# Reading a minibinder interface on a DUF1059 domain-containing protein

The target is a DUF1059 domain-containing protein from Archaea.

Target sequence: MAYKFSCRDTGLDCDFKAEAETMDELMPKIAEHGKQAHDMAEISDETMQKVKAAITEEPKNESESDKKE

Starting binder sequence: SNNPPSAAENMPLPTIRIGVMLSAKLFRMAVEEGPDSPKARRMMRGYRNFSRRNLAMAERKETDDLEEKAEIIRAARDLIARIEAVLNQ

Computed backbone of the complex, before any changes:
Amino acid sequence: MAYKFSCRDTGLDCDFKAEAETMDELMPKIAEHGKQAHDMAEISDETMQKVKAAITEEPKNESESDKKE
Amino acid sequence: SNNPPSAAENMPLPTIRIGVMLSAKLFRMAVEEGPDSPKARRMMRGYRNFSRRNLAMAERKETDDLEEKAEIIRAARDLIARIEAVLNQ
């Protein structure tokens, strides 16, 4: 699986995007960005729902070959 | 600041705390939505793995803020145990 996150999808005016092959590689990028860019000391349940919705899974094998540019 | 070791290996202690908090909240949401679905179980394994990395980072972190370090370690250990209990049952 490939995992993606877009900060824009959380409703914030922010162009940050991250990708990783595993959730445990994606999550630190989100945590660092949240701390640095948004100074998140606490995360409301409302914001967490948006963060969850902004994380997407992609199948790795589907049409992967030669799609690189 | 970039490439080589993952960002997870160099996170400052406050960022580690945020990581534990994110994983805990996402785990609760997975349980609420139905912890038996294949997607929920894949996601919970990810939260467990990240929490294990957070625990390891916190344990080796050199800091004067020993109380925050101890709180993070305790929270990470507790979260890992809760996720494993759900994944095993």

Every structure and every binding effect described here was computed, not measured in a lab, and any of them could be mistaken.

## The N-terminal loop and the start of helix 1

The interaction between the target and the p.Ala8Phe/p.Ser23Ile variant was predicted to suffer badly compared with the parent sequence, so neither mutation was kept. In the parent, Ala8 sat in the binder's N-terminal loop against the target's Pro28, while Ser23, on helix 1, only grazed the target's Met27. With Phe8 and Ile23 in place, the model no longer settled on a reliable arrangement of the two proteins. Both new side chains are much larger, so crowding is a possible reason, but the pair can't be separated.

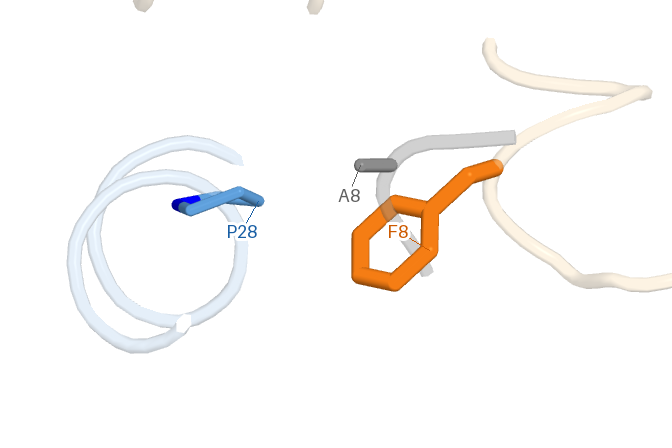
Close-up of p.Ala8Phe beside the target's Pro28, with the old side chain in gray, the new one in orange and the target in blue. Here and below, any dashes link polar atoms that lie close in one sampled model; the description keeps to bonds found in a majority of the models.

For the binder carrying p.Thr15Trp, the association with the target was predicted to be on par with the parent sequence, which stayed in place. Thr15, near the start of helix 1, had rested against the target's Ala31 and Glu32. Trp15 kept Glu32, gave up Ala31 and reached along to the target's Lys35 and Gln36. Elsewhere, the binder's Met11 lost its contact with the target's Pro28, while Met21, Leu22 and Met29 each picked up a new neighbor. The bulky aromatic ring probably bought reach at the cost of contacts nearby, for no net gain.

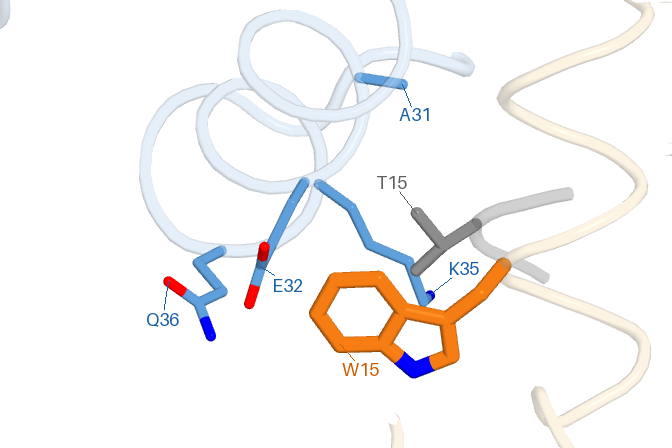
Close-up of p.Thr15Trp with the target's Ala31, Glu32, Lys35 and Gln36.

## Helix 2 along the target's Met23 to Pro28 stretch

After p.Met43Lys, the predicted affinity for the target was far lower, and Met43 stayed. This residue sits on helix 2, where its flexible, nonpolar side chain lay against the target's Tyr3 and Met23. With Lys43, the model gave no dependable placement of the binder. As this was the only mutation, the loss can be assigned to it. The likely reason is that a charged side chain is a poor match for a spot lined by an aromatic ring and a methionine.

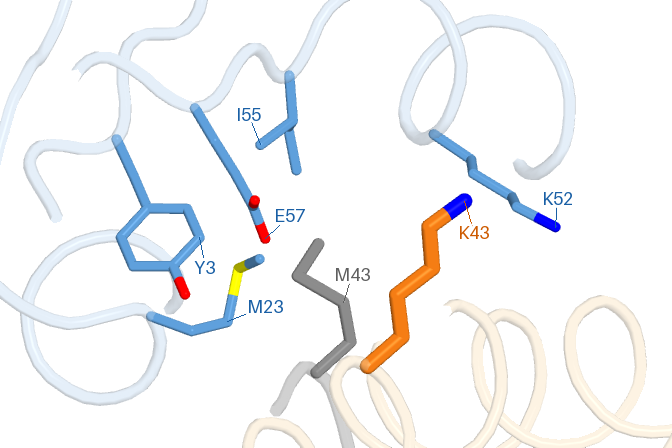
Close-up of p.Met43Lys with the target's Tyr3, Met23, Lys52, Ile55 and Glu57.

The p.Asn49Leu/p.Phe50Met variant probably binds much less strongly than the parent sequence, according to the predictions, and was set aside. Both positions are on helix 2. Asn49 had touched the target's Asp24, and Phe50 had filled the space beside Asp24, Met27 and Pro28. The variant's own docking could not be trusted, so its new contacts can't be read. Leu49 can't offer the polar group that Asn49 placed near an acidic residue, which may have hurt, but the change at Phe50 could equally be to blame.

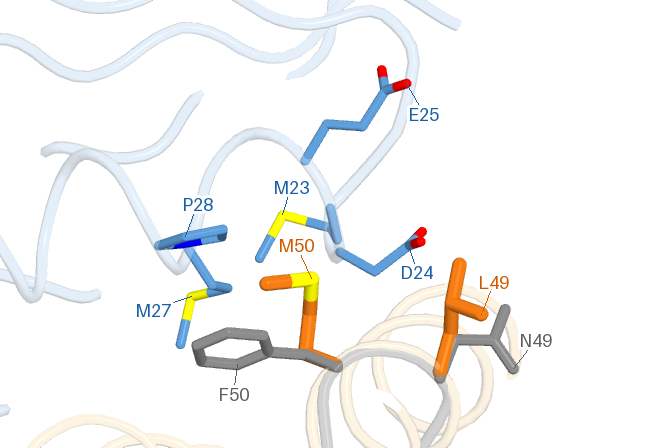
Close-up of p.Asn49Leu and p.Phe50Met, laid onto the earlier design's pose, near the target's Met23, Asp24, Glu25, Met27 and Pro28.

The interaction between the target and the p.Phe50Leu/p.Arg53Tyr variant was predicted to suffer severely, leaving the parent sequence unchanged. Phe50 had the same three target neighbors as before, and Arg53, one turn or so further along helix 2, came only lightly near the target's Asp24. With both replaced, the predicted complex was again unreliable. Leucine is nonpolar but smaller than phenylalanine and has no ring, so it may have filled the site less well. Losing a positive charge near Asp24 could also have mattered.

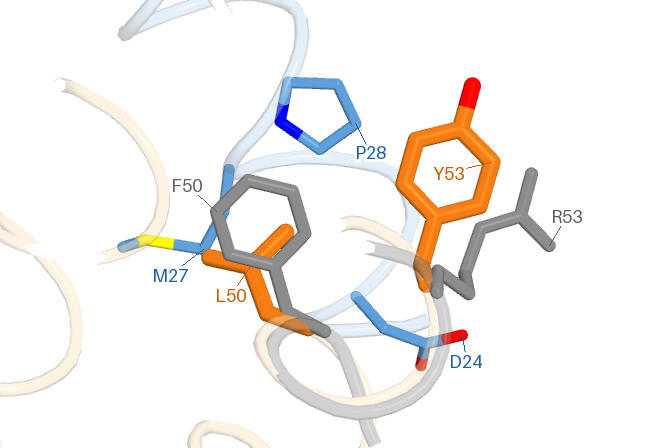
Close-up of p.Phe50Leu and p.Arg53Tyr, laid onto the earlier design's pose, with the target's Asp24, Met27 and Pro28.

For the binder carrying p.Asn49Lys/p.Phe50Ser, the association with the target was predicted to be strongly disfavored relative to the parent sequence, and neither mutation went forward. Lys49 put a positive charge where Asn49 had met the target's Asp24, which on charge alone looks reasonable. Ser50, however, is small and polar where Phe50 had lain against Met27 and Pro28. No firm pose emerged. The loss of nonpolar bulk at position 50 is a plausible cause, though the pair was never split.

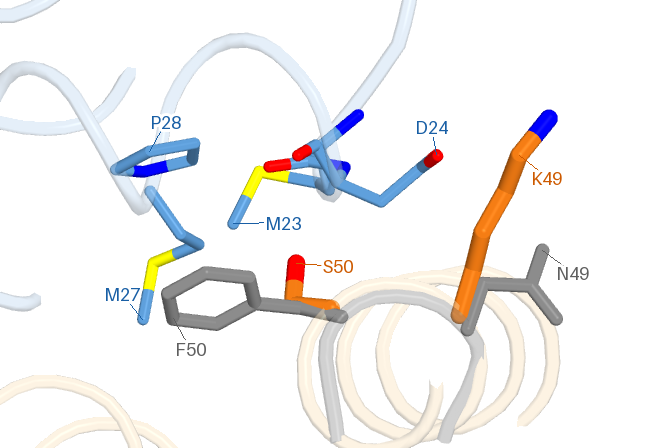
Close-up of p.Asn49Lys and p.Phe50Ser, laid onto the earlier design's pose, near the target's Met23, Asp24, Met27 and Pro28.

After p.Gly19Ala/p.Phe50Tyr, the predicted affinity for the target was lower, and the parent sequence was retained. Here the pose could be read. Tyr50 still touched the target's Asp24, Met27 and Pro28, just as Phe50 had. Gly19, on helix 1, had brushed the target's Ala31, and Ala19 made no lasting contact. Other binder residues shifted: Met11 left Pro28, Thr15 left Glu32 and Ile18 left Ala31, while Lys39 gained the target's Glu57. The weaker prediction fits this loosening along helix 1, but which mutation caused it is unclear.

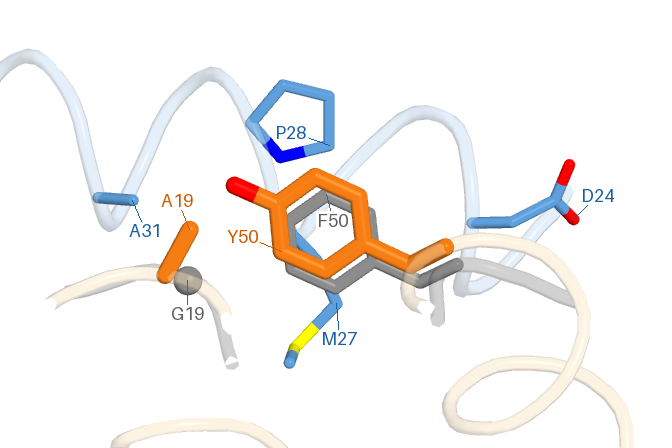
Close-up of p.Gly19Ala and p.Phe50Tyr with the target's Asp24, Met27, Pro28 and Ala31.

## The middle of helix 1 and its charged neighbors

The p.Met21Phe/p.Gly46Phe variant probably binds far less strongly, as modelled, so the parent sequence stood. Met21, on helix 1, had made slight contact with the target's Ala41 and Ile43. Gly46, on helix 2, had passed close to the target's Met23 and Asp24. The model could not place the variant with any certainty. Going from glycine to phenylalanine adds a great deal of bulk, and a clash there is one possible reason.

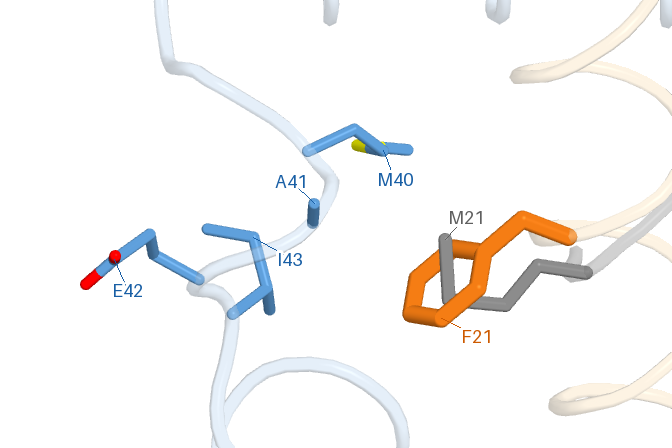
Close-up of p.Met21Phe near the target's Met40, Ala41, Glu42 and Ile43.

The interaction between the target and the p.Leu26Phe/p.Lys39Met variant was predicted to benefit, and both mutations were carried into the new parent sequence. Leu26, on helix 1, had touched the target's Met27, Met48 and Lys52. Phe26 kept all three and added Val51 and Ile55. On helix 2, Met39 settled against the target's Glu57, which Lys39 had only skimmed. Contacts from the binder's Met11, Thr15 and Ile18 were lost. The larger aromatic side chain probably suits this mostly nonpolar patch, though Met39 may have contributed.

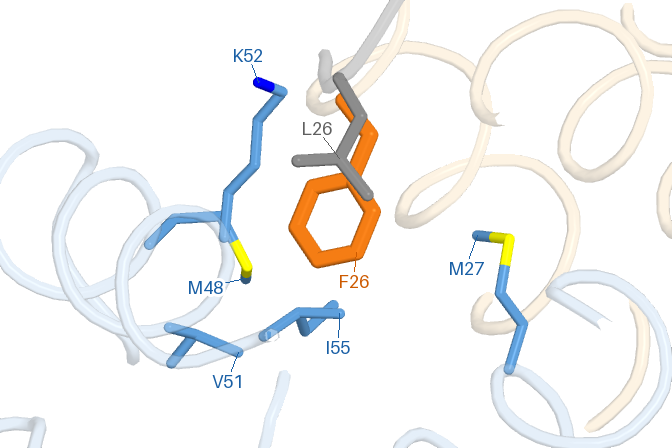
Close-up of p.Leu26Phe with the target's Met27, Met48, Val51, Lys52 and Ile55.

For the binder carrying p.Lys25Glu/p.Arg42Tyr, the association with the target was predicted to be heavily disfavored relative to the new parent sequence, which remained as it was. Lys25, on helix 1, had formed a salt bridge with the target's Asp45 and leaned on Met48. Arg42, on helix 2, had paired with the target's Glu57 and touched Met1. Glu25 would bring a negative charge towards Asp45, and Tyr42 can't replace the positive charge facing Glu57. Like charges and a lost ion pair are likely reasons, although no trustworthy pose was available to confirm them.

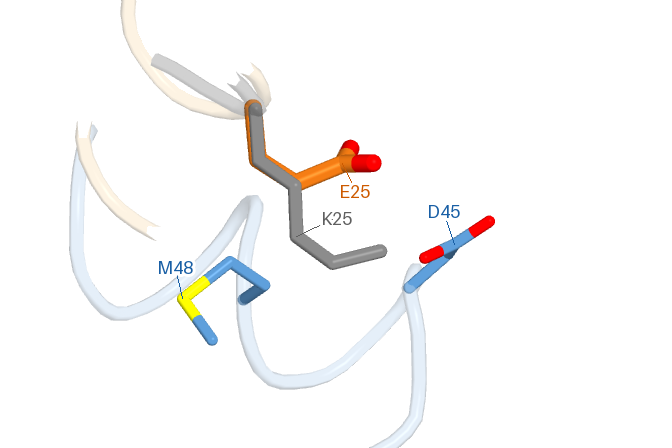
Close-up of p.Lys25Glu, laid onto the earlier design's pose, with the target's Asp45 and Met48.

After p.Lys25Ile/p.Arg42Lys, the affinity for the target was predicted to be much lower, and the mutations were dropped. Ile25 gave up the charge that had paired with the target's Asp45. Lys42 kept a positive charge opposite Glu57, yet the complex still could not be modelled reliably. Arginine and lysine differ in size and shape, so the swap may not have been harmless, but the contacts don't show which position was responsible.

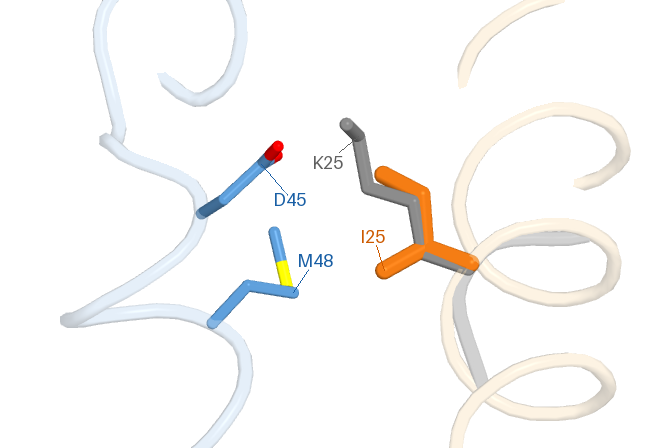
Close-up of p.Lys25Ile, laid onto the earlier design's pose, with the target's Asp45 and Met48.

The p.Phe26Val/p.Met39Gln variant probably binds much less strongly, by the same predictions, and Phe26 and Met39 stayed. Val26 held on only to the target's Lys52, losing Met27, Met48, Val51 and Ile55. Gln39 merely grazed Glu57. The binder's Pro14, Thr15 and Ile18 gained contacts with the target's Lys35, Glu32 and Ala31, without rescuing the result. Valine is probably too small to cover the patch that phenylalanine had filled.

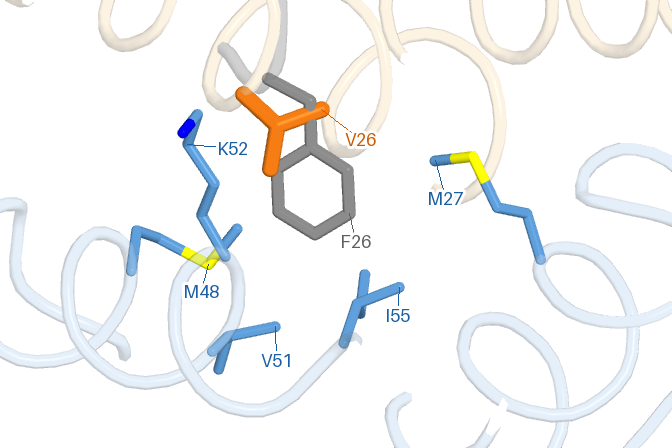
Close-up of p.Phe26Val with the target's Met27, Met48, Val51, Lys52 and Ile55.

The interaction between the target and the p.Lys25Gly/p.Met39Thr variant was predicted to benefit, and both mutations joined the parent sequence. That is surprising from the direct contacts: Gly25 lost the salt bridge to the target's Asp45 and hardly met Met48, and Thr39 had no stable contact. Leu22 also let go of Met27 and Met48. In return, Thr15 regained Glu32, Ile18 regained Ala31 and Met21 reached Glu42. These contacts don't fully explain the improvement.

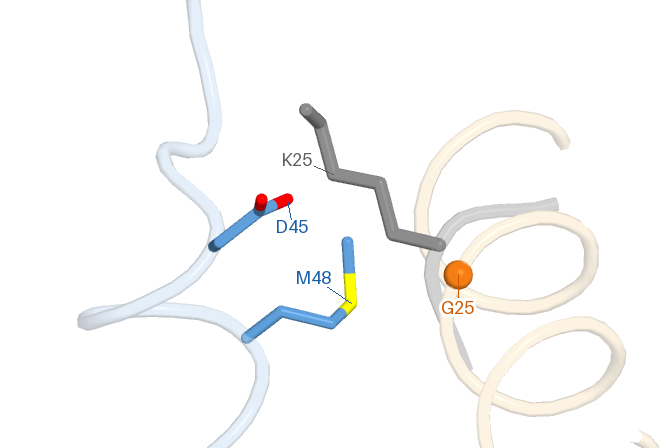
Close-up of p.Lys25Gly with the target's Asp45 and Met48.

## Both helices, from Pro14 to Phe50

For the binder carrying p.Arg42Lys/p.Tyr47Glu, the association with the target was predicted to be greatly disfavored relative to the parent sequence, so Arg42 and Tyr47 stayed. Arg42 had its salt bridge with the target's Glu57, and Tyr47, also on helix 2, lay against Met27. The model found no consistent binding mode. Glu47 swaps an aromatic ring for a negative charge beside a nonpolar methionine, a likely mismatch, though Lys42 may have added to the damage.

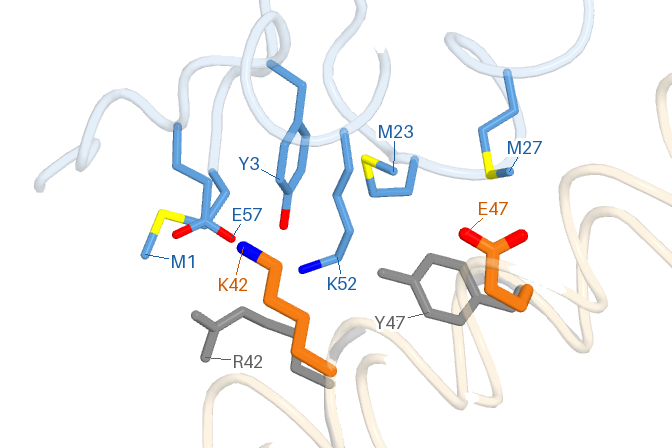
Close-up of p.Arg42Lys and p.Tyr47Glu, laid onto the earlier design's pose, near the target's Met1, Tyr3, Met23, Met27, Lys52 and Glu57.

After p.Pro14Phe/p.Gly25Ala, the predicted affinity for the target was far lower, and neither mutation was kept. The binder took up a different pose altogether. Pro14, at the start of helix 1, had touched the target's Lys35, whereas Phe14 now met Tyr3, Met23 and Glu57. Ala25 touched Met27. With the whole arrangement changed, side-by-side contacts can't say which mutation caused the drop.

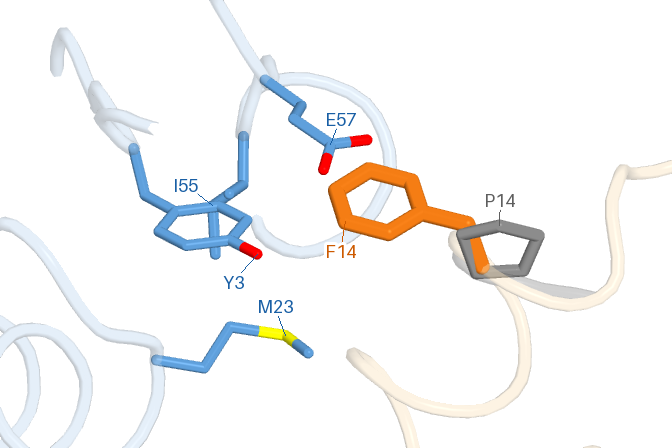
Close-up of p.Pro14Phe, with the old binder laid onto the new pose, near the target's Tyr3, Met23, Ile55 and Glu57.

The p.Ala30Asp variant probably binds more strongly, according to the model, and Asp30 entered the parent sequence. Ala30, on helix 1, had no steady contact with the target. Asp30 formed a salt bridge with the target's Lys52, taking over from the binder's Glu33, which lost its own. With just one mutation made, the gain belongs to it. Opposite charges explain the new contact, but since one salt bridge replaced another, they may not explain the whole improvement.

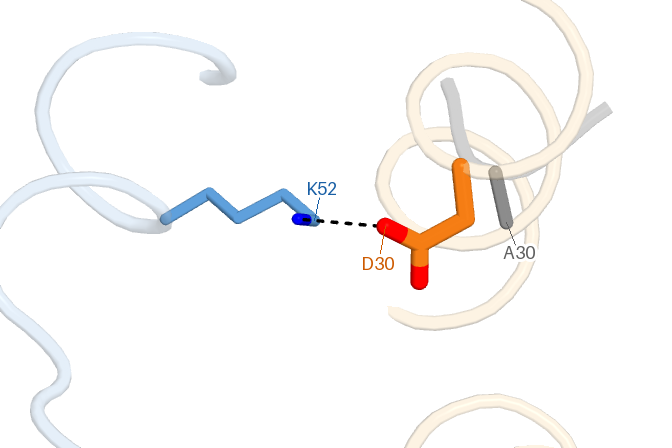
Close-up of p.Ala30Asp with the target's Lys52.

The interaction between the target and the p.Met29Leu/p.Tyr47Thr variant was predicted to suffer greatly, and the parent sequence held. Met29, on helix 1, had lain across the target's Met48, Gln49 and Lys52, and Tyr47 against Met27. No reliable pose was found. Thr47 is much smaller than tyrosine and lacks its ring, which may have left Met27 poorly covered, but the milder change at Met29 can't be ruled out.

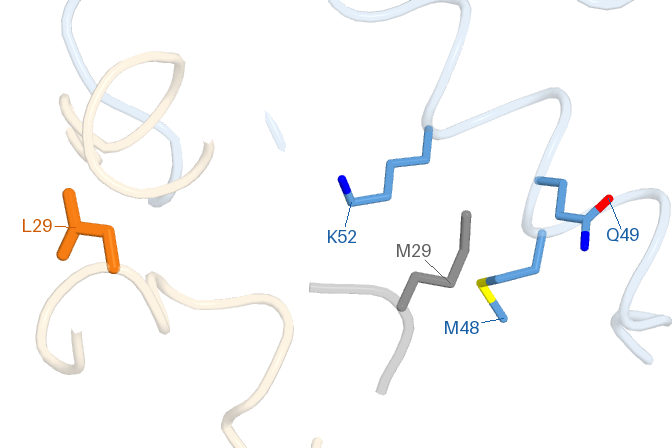
Close-up of p.Met29Leu, laid onto the earlier design's pose, with the target's Met48, Gln49 and Lys52.

For the binder carrying p.Arg17Thr/p.Phe50Ile, the association with the target was predicted to be much less favorable than for the parent sequence, which was left unchanged. Position 17, on helix 1, had no steady target contact before or after. Ile50 kept the target's Asp24 and Met27 and gained Met23, but lost Pro28, and the binder's Arg42 lost Met1. The missing aromatic ring is a plausible reason, with some doubt because Arg17 changed too.

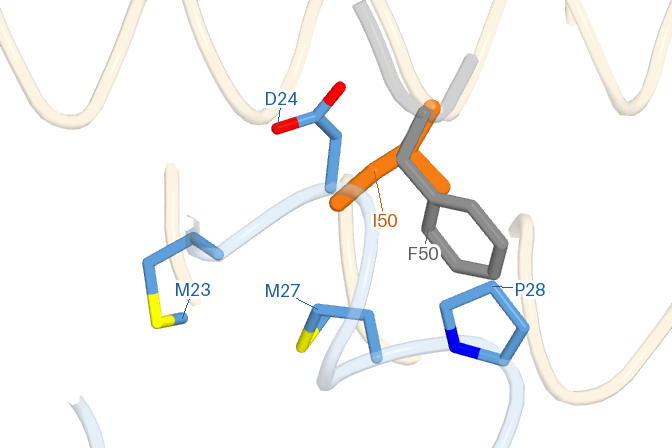
Close-up of p.Phe50Ile with the target's Met23, Asp24, Met27 and Pro28.

The best design overall was therefore the parent carrying p.Lys25Gly/p.Leu26Phe/p.Ala30Asp/p.Lys39Thr, predicted to bind far better than the starting binder.

Final binder sequence: SNNPPSAAENMPLPTIRIGVMLSAGFFRMDVEEGPDSPTARRMMRGYRNFSRRNLAMAERKETDDLEEKAEIIRAARDLIARIEAVLNQ

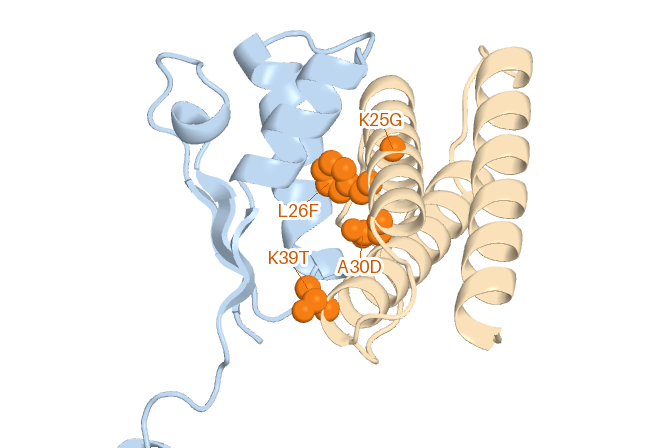
The whole final complex, with the target in pale blue, the binder in pale orange and the side chains that differ from the start as orange spheres.

## What this target wants from a binder

The predictions favor two helices with nonpolar side chains at their core and charges placed around them. On helix 1, position 26 seems to want a large aromatic residue against the target's Met27, Met48, Val51 and Ile55; Phe did better than Leu or Val there, though always with a change at position 39. On helix 2, Met43 should stay nonpolar, as lysine alone was costly. Phe50 looks hard to replace: Met, Leu, Ser, Tyr and Ile all came with weaker predictions, each alongside another mutation. Tyr47 also appears worth keeping, with the same caveat.

For charge, an acid at position 30 can pair with the target's Lys52, the clearest gain from a single mutation. Arg42 is best left facing Glu57, since neither Tyr nor Lys was tolerated in the combinations tried. A salt bridge is not always worth defending, however: Lys25 gave up its link to Asp45 in a variant that improved, while Arg28 pairs with Asp45 in the final model. Position 15 accepted Trp without benefit, so extra bulk there isn't needed. The predictions advise against charge in the nonpolar core, small residues where an aromatic ring sits, and, more tentatively, large side chains at tight spots such as Ala8 and Gly46.